The target is a zinc-ribbon domain-containing protein from Novosphingobium.

Target sequence: MPRWNAAGLMEPTSLTDAAALRLVVRPVCRCGHSMTFDPHGLWWHFHQRGWDDRLSQVRNRFWCICCRSQWHKKVRPLRIETVTERSAAVVLPMPPEREWKRQSRALR

Starting minibinder sequence: GDEVEVTEEDKKEYIRILKRMRREFMAKVKALMKETGMSEKEVIEKLSFSFAFPSKDGLAIIHANSGLELLKIPKKELN

Structure prediction before any mutation:
């Protein structure tokens, strides 16, 4: 369930929330890089694998491969942001319409 | 746990993906040279890149501050 933050904005707590609010998902790496993901494709990726989609747990499914270590190390992202943007850099395979409709009805 | 060394098997997968992306990156560099008049070196040095791909246990994001790091892979490994 989304929550209101201290600034009075509705804030997602899961990938399902982010997709319903049409917020782009942005892992932010400790080295300063970030990547943007389409929320519906990212949701579908987690859903197909039975992974916990709470944003606090989503971080545990990402690795940042740092060029400063010449790709010898991988690091969890510092945080997962949700942002309003027109498009994402990464669009993973999208859910079939009926699968998303089933999930979005359950939010009600 | 937030930082670990990659395994040799992980490296093989990452390098294979980077080799494919190097070819696509160089095509983009050449197109930008034509459009902007910049030298190849200038374009390569100014373009940072990030790639994301599914892996067995999640999603990996590979970053490079410039294309120079991508091009350090020996050319023979790209054939």
């Amino acid at each position: 369930m989304p929550r209101w933050n201290a600034a009075g904005l509705m804030e997602p707590t899961s990938l399902t929330d982010a997709a319903a609010l049409r917020l782009v998902v942005r892992p932010v790496c400790r080295c300063g890089h970030s990547m943007t993901f389409d929320p519906h494709g990212l949701w579908w990726h987690f859903h197909q694998r039975g992974w916990d989609d709470r944003l606090s747990q989503v971080r545990n499914r990402f690795w940042c491969i740092c060029c400063r270590s010449q790709w010898h190390k991988k690091v969890r992202p510092l945080r997962i942001e949700t942002v309003t943007e027109r498009s994402a850099a990464v669009v993973l395979p999208m859910p079939p319409e009926r699968e998303w409709k089933r999930q979005s009805r359950a939010l009600r | 746990g937030d930082e670990v060394e990659v395994t040799e098997e992980d490296k093989k997968e990452y390098i294979r993906i980077l080799k494919r992306m190097r070819r696509e990156f160089m095509a983009k560099v050449k197109a930008l040279m034509k459009e902007t008049g910049m030298s190849e070196k200038e374009v390569i040095e100014k373009l940072s890149f990030s790639f994301a791909f599914p892996s067995k246990d999640g999603l990996a994001i590979i970053h490079a501050n410039s294309g120079l790091e991508l091009l350090k892979i020996p050319k023979k490994e790209l054939n």

All structures and binding outcomes described here are computational predictions, and none has been measured.

## Design 1: D2M, V4L, K11R and P54K

D2M, V4L, K11R and P54K together give what is predicted to be a much worse binder. In the starting sequence, which serves as the first template, binder Asp2 forms salt bridges with target Arg30 and Arg59. Binder Val4 rests against target Trp63 and Lys74, binder Lys11 hydrogen-bonds to target His72, and binder Pro54 lies against target His45.

The variant cannot be placed reliably on the target, so its contacts are unknown. Removing a carboxylate and adding a lysine plausibly suits this basic surface poorly, but no single mutation can be blamed. The template is unchanged.

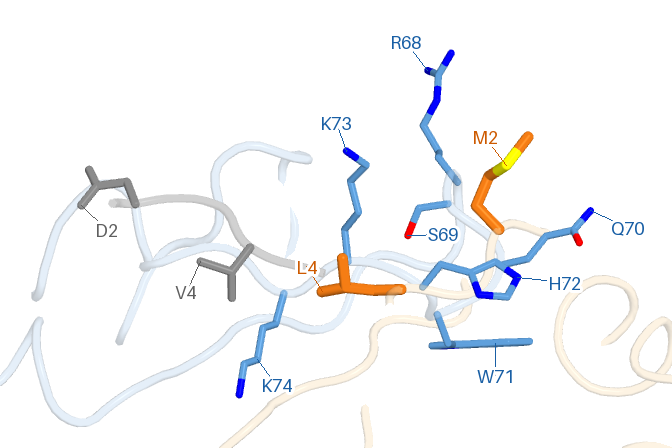
D2M and V4L are overlaid on the template's pose beside target residues Arg68 to Lys74, with old side chains in gray, new ones in orange and target residues in blue. The close-ups each come from a single predicted structure, whose polar contacts are dashed; the discussion ignores those that don't recur across predictions.

## Design 2: A52M and N65V

In the variant with A52M and N65V, the binder's predicted hold on the target is much weaker. The template's Ala52 sits against target Met35 and Phe37, and its Asn65 hydrogen-bonds to target His33. No dependable binding mode emerges for the variant. Methionine may be too long for the space that alanine fills, and a valine side chain cannot form a hydrogen bond. Neither mutation is kept.

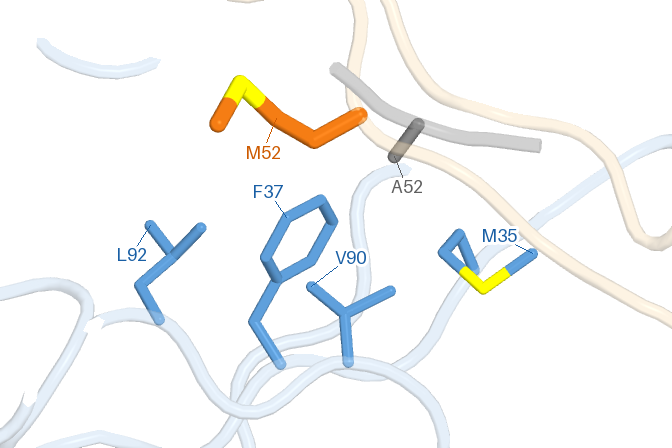
A52M is shown with target Met35, Phe37, Val90 and Leu92.

## Design 3: E3Y and L59R

The computed effect of E3Y and L59R on binding is strongly detrimental. In the template, Glu3 pairs with target Lys73. Leu59, on the binder's second strand, nestles against target His45, Phe62 and Leu92, while its backbone hydrogen-bonds to target Arg61 and Trp63.

The variant's position is uncertain, but the chemistry suggests two penalties. Tyrosine gives up a complementary charge, and arginine brings a positive charge to a largely nonpolar site. Both mutations are discarded.

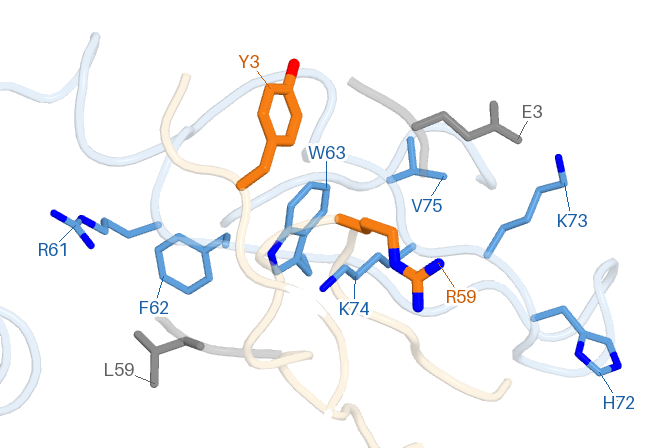
L59R and E3Y are overlaid on the template's pose near target Arg61 to Trp63 and His72 to Val75.

## Design 4: D2E, V4R, V6A and I61V

With D2E, V4R, V6A and I61V, the binder is expected to bind less strongly. The backbone hydrogen bonds at these positions survive, but the side chains do less. Binder Glu2 keeps the salt bridge to target Arg59 and loses the one to Arg30. Binder Arg4 loses the packing against target Trp63 and Lys74, and binder Ala6 loses that against target Lys73 and Lys74.

The template's Ile61 fills a hydrophobic patch formed by target Pro27, Met35, Phe37 and Phe62, and valine, one carbon smaller, no longer reaches Pro27. These losses may add up, and the template stays as it is.

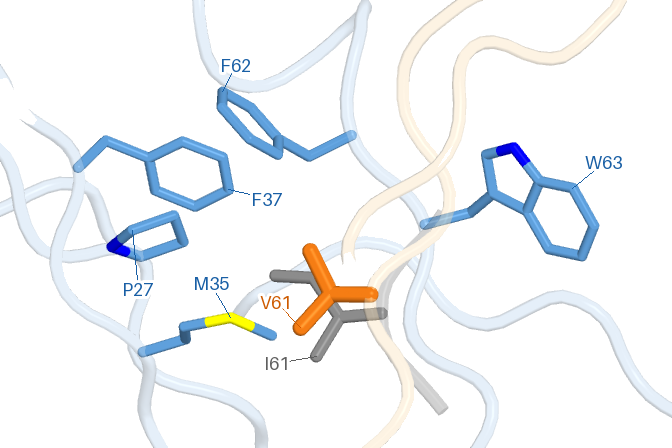
I61V is shown among target Pro27, Met35, Phe37, Phe62 and Trp63.

## Design 5: L70S

Carrying L70S, the modelled complex appears less stable than that of the template. Position 70, in the binder's third helix, only grazes target Trp71 with either side chain. Its neighbour Glu69, however, loses its packing against that tryptophan. Leucine may therefore help indirectly, by steadying a helix that the small, polar serine supports less well. Leu70 is retained.

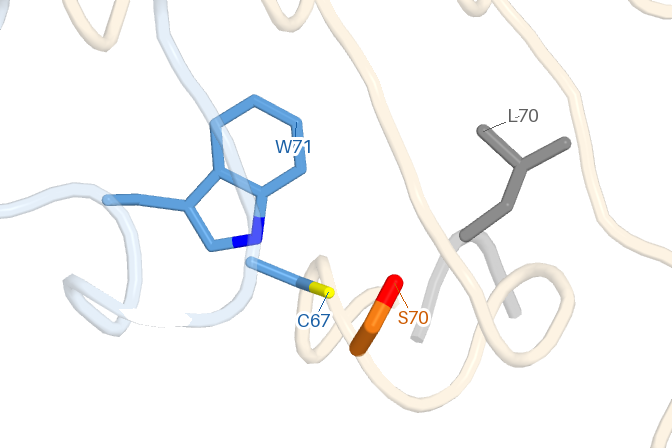
L70S is shown near target Cys67 and Trp71, with the template overlaid on the variant's pose.

## Design 6: D2K, D10H, G58Q and E69R

According to the prediction, D2K, D10H, G58Q and E69R make the binder far worse at holding the target. The template's Asp2 pairs with target Arg30 and Arg59, and its Asp10 with target Lys74. Binder Gly58 skims target Trp51 and Arg61, and binder Glu69 lies against target Cys67 and Trp71.

The variant has no trustworthy placement. Electrostatic repulsion is a likely cause, since three acidic residues disappear and two of them become basic. Replacing a loop glycine could also strain the backbone. None of the mutations is carried forward.

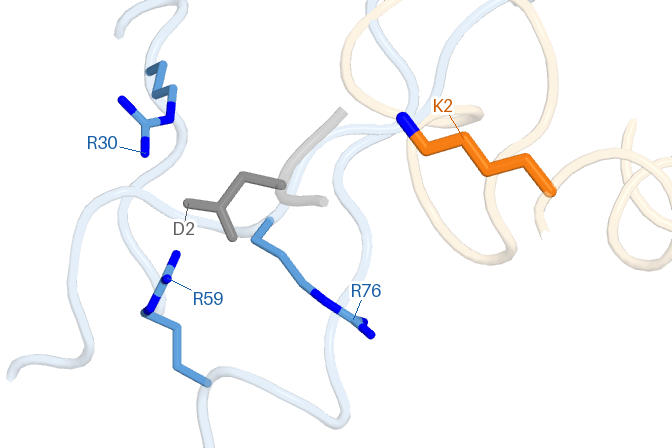
D2K is overlaid on the template's pose beside target Arg30, Arg59 and Arg76.

## Design 7: D10E and D57Y

D10E with D57Y yields a predicted worse binder. Binder Glu10 preserves the salt bridge to target Lys74. Binder Tyr57 leans on target Trp63, but the hydrogen bond from this position's backbone to target Arg61 is gone.

Contacts also shift elsewhere: target Arg30 pairs with binder Glu3 instead of Asp2, and target Trp63 meets binder Tyr14 instead of Val4. The new packing apparently does not repay what is lost, although the mixed changes point to no single cause. The template is kept.

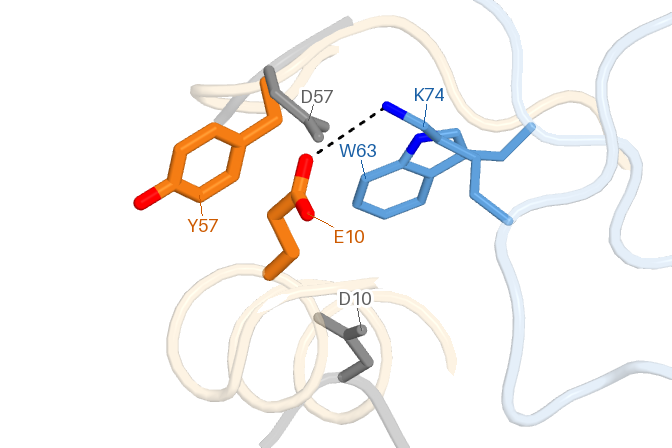
D57Y and D10E are shown with target Trp63 and Lys74.

## Design 8: S55T

In the S55T variant, the binder's computed hold on the target is stronger. Neither serine nor threonine makes a persistent target contact from this loop position here, so the contacts do not explain the gain. The branched threonine might stiffen the loop between the binder's two strands. This design becomes the template.

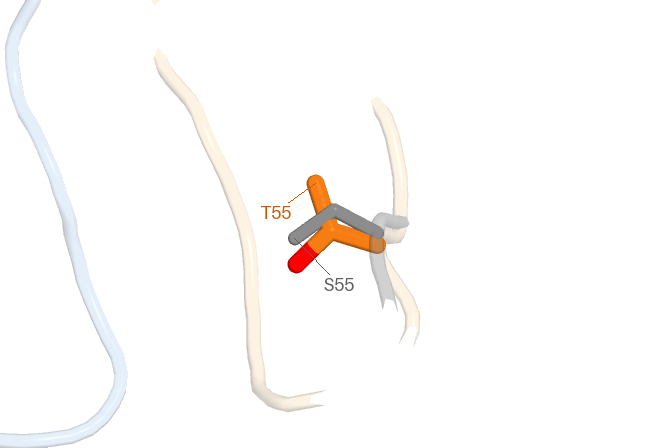
S55T is shown with no target residue close enough to be drawn.

## Design 9: N65M

The predicted effect of N65M on binding is detrimental. Binder Asn65 hydrogen-bonds to target His33 and touches target Cys67. Methionine contacts both residues but loses the hydrogen bond, which suggests that nonpolar contact is a poor substitute here. The result with valine in design 2 is consistent with this, though it involves another mutation. Asn65 stays.

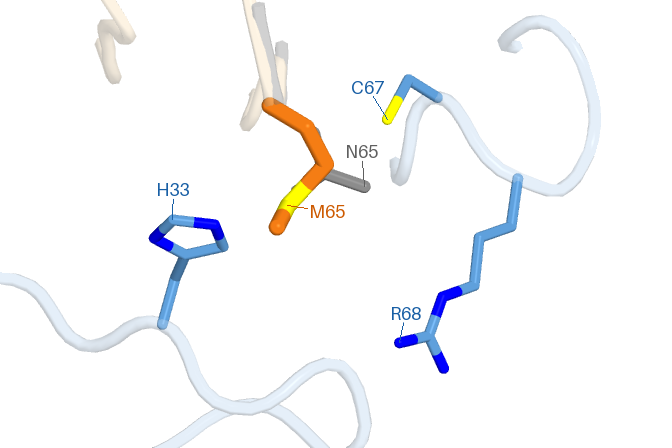
N65M is shown with target His33, Cys67 and Arg68.

## Design 10: V4E, K12E, Y14F and L47K

If the template receives V4E, K12E, Y14F and L47K, it is expected to bind more strongly. Binder Glu4 keeps the backbone hydrogen bond and packing with target Lys74, and exchanges contact with target Trp63 for a salt bridge to target Arg76. Binder Tyr14 touches only target Trp71 in the current template, whereas Phe14 also reaches target Trp63 and Ile65. Binder positions 12 and 47 make no lasting target contact before or after.

Elsewhere, binder Glu3 gains a salt bridge to target Arg30, while the backbones of binder Val6 and His63 lose hydrogen bonds to target His72 and Trp71, respectively. Better charge matching and aromatic packing may outweigh these losses, but the credit cannot be divided. All four mutations enter the template.

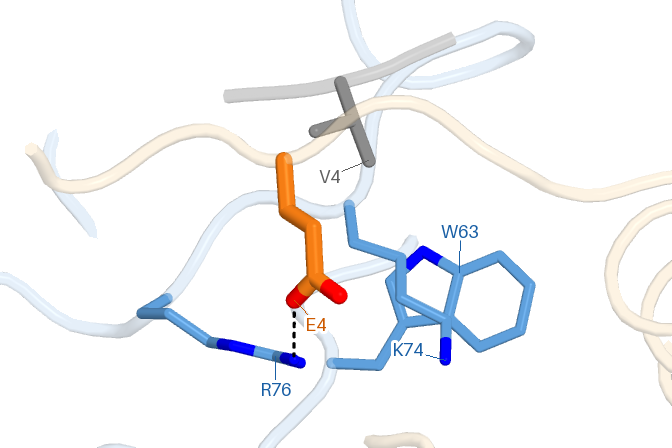
V4E is shown with target Trp63, Lys74 and Arg76.

## Design 11: F51I

With F51I, the complex appears less stable in the model than the template's. Either side chain makes only glancing contact with target Met35, and the differences arise farther away. Binder Glu4 loses its salt bridge to target Arg76 and binder Phe14 leaves target Trp63, although the binder's N-terminal loop gains some packing. Phe51 may support the fold that positions these residues, and it is retained.

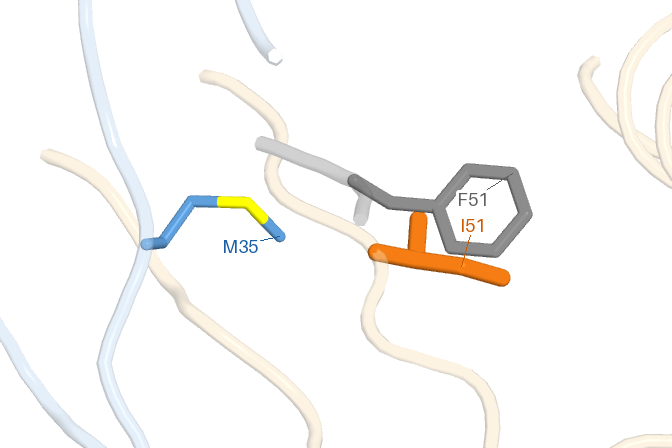
F51I is shown beside target Met35.

## Design 12: S50L, A52M, L59V and I61V

S50L, A52M, L59V and I61V are predicted to make the binder much worse at holding the target. In the template's first strand, Ser50 meets target Met35 and Ala52 meets target Phe37. In its second, Leu59 and Ile61 cover the hydrophobic surface around target Phe62.

No reliable arrangement is found for the variant. Enlarging side chains on one strand while shortening those on the other probably spoils the fit, even though every new residue is hydrophobic. A52M and I61V each appear in an earlier unfavorable design, but neither is tested alone. The template is unchanged.

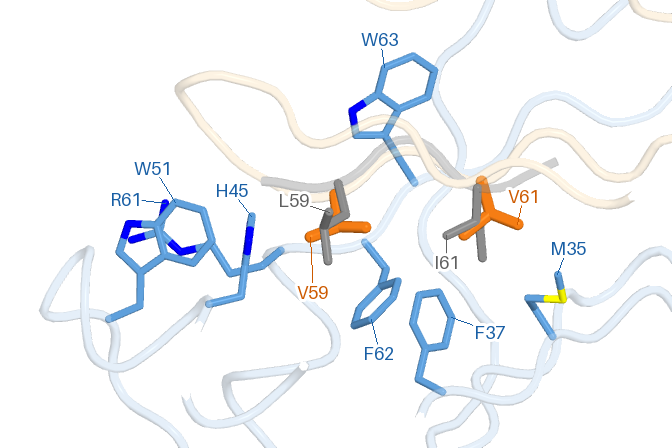
I61V and L59V are shown with target Met35, Phe37, His45, Trp51 and Arg61 to Trp63.

## Design 13: E5N

E5N is predicted to be a roughly neutral change. Binder Glu5 only brushes target Lys73, and Asn5 sits just as loosely beside target His72 and Lys73. Binder Asp2 regains a salt bridge to target Arg30 without evident benefit. The charge at position 5 seems to matter little in this template, and the mutation is not adopted.

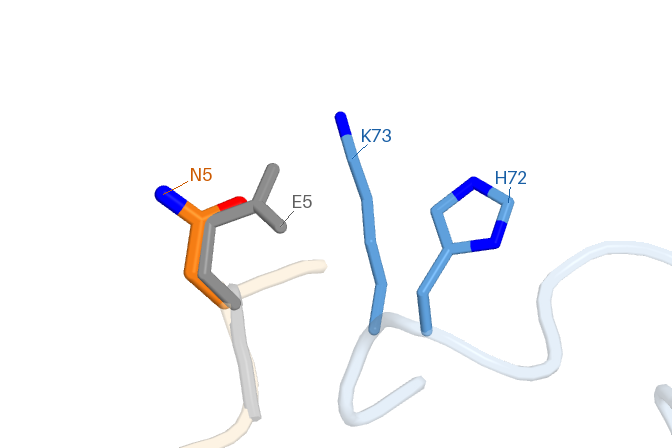
E5N is shown near target His72 and Lys73.

## Design 14: I62V and P74F

The modelled effect of I62V and P74F on binding is strongly favorable. Binder Val62 rests on target Ile65 just as isoleucine does, and binder position 74 has no consistent target contact with either side chain. Elsewhere, binder Val6 and Phe14 move from target His72 and Trp71, respectively, to target Arg68. Binder Glu5 settles against target Lys73, and binder Ser50 draws away from target Met35.

Contacts at the mutated sites do not account for so large a gain. Removing a proline may let the binder's third helix form more regularly, but the two mutations are not tested separately. Both pass into the template.

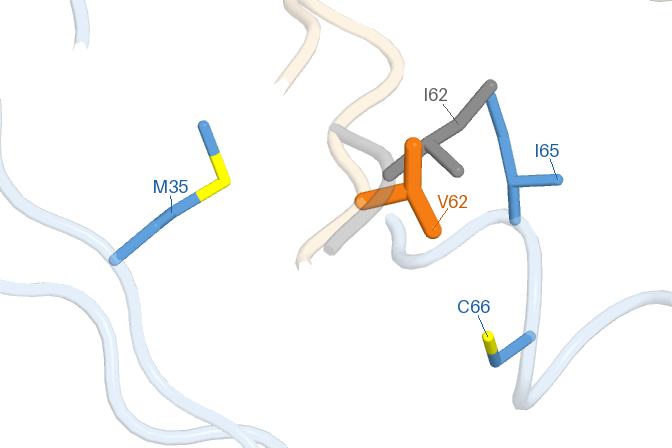
I62V is shown with target Met35, Ile65 and Cys66.

## Design 15: D10Y and S50W

Given D10Y and S50W, the binder is expected to bind less strongly. Binder Tyr10 lies against target Arg68 and Lys74 but cannot reproduce the salt bridge that Asp10 makes to that lysine. Binder Trp50 adds packing against target Met35 and Ala89, while binder Phe14 loses contact with target Ile65. The added aromatic surface seems not to compensate for these losses, and neither mutation is kept.

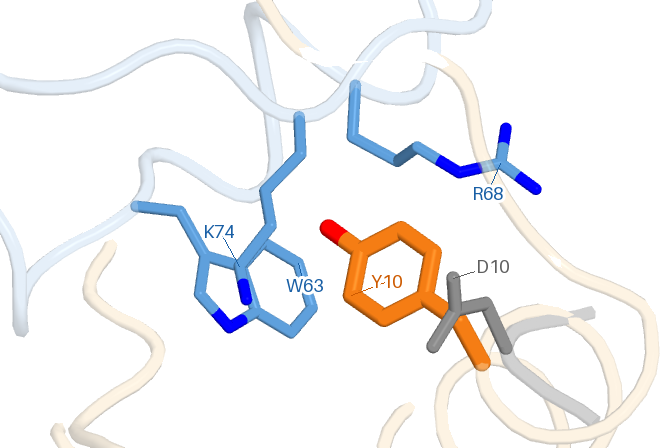
D10Y is shown with target Trp63, Arg68 and Lys74.

## Design 16: I17L and S50I

Carrying I17L and S50I, the predicted complex appears about as stable as the template's. Binder Leu17 keeps the contact with target Trp63 and adds target Ile65. Binder Ile50 sits against target Met35, which serine hardly reaches. Among other shifts, binder His63 gains a hydrogen bond to the backbone of target Ser34, while binder Glu69 loses one to target His33. The gains and losses may cancel, and the template stands.

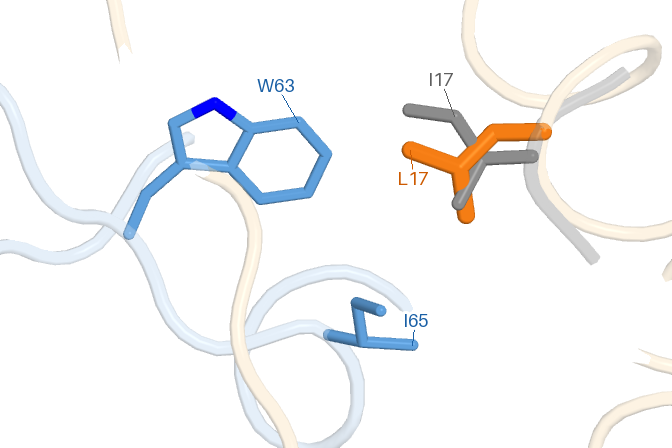
I17L is shown with target Trp63 and Ile65.

## The resulting binder

Design 14 is the best overall and is predicted to bind far better than the starting sequence. It carries V4E, K12E, Y14F, L47K, S55T, I62V and P74F.

Final sequence: GDEEEVTEEDKEEFIRILKRMRREFMAKVKALMKETGMSEKEVIEKKSFSFAFPTKDGLAIVHANSGLELLKIFKKELN

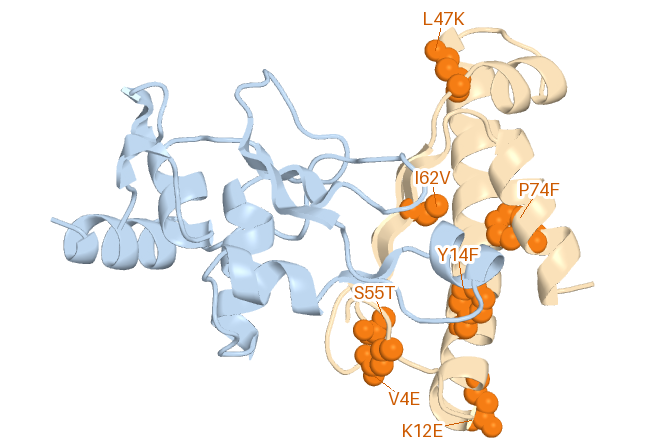
The final complex is shown with the target in pale blue, the binder in pale orange and the side chains that differ from the start as orange spheres.

The predictions favor a binder whose second strand pairs, backbone to backbone, with target Arg61, Trp63 and Ile65. From that strand, Leu59 and Ile61 fill the hydrophobic surface around target Phe62, with the small binder Ala52 alongside at target Phe37. Nonpolar residues of the binder's first helix, Phe14, Ile17 and Met21, cover target Trp63 and Ile65.

Around this core, they favor acidic side chains facing the target's basic ones. In the final model, binder Asp2 pairs with target Arg59, binder Glu3 with target Arg30 and Lys73, and binder Asp10 with target Lys74. A hydrogen-bonding partner also seems to suit target His33, a role filled first by binder Asn65 and finally by binder Glu69. Positions with little direct contact matter as well: single mutations favor threonine over serine at binder position 55, phenylalanine over isoleucine at 51, and leucine over serine at 70.

The predictions argue against replacing the binder's N-terminal salt-bridging acids with neutral or basic residues, putting a charge at 59, shortening 59 or 61, and enlarging 52, although these warnings all come from combined mutations. Extra hydrophobic contact at the rim of the interface is not enough to ensure stronger predicted binding.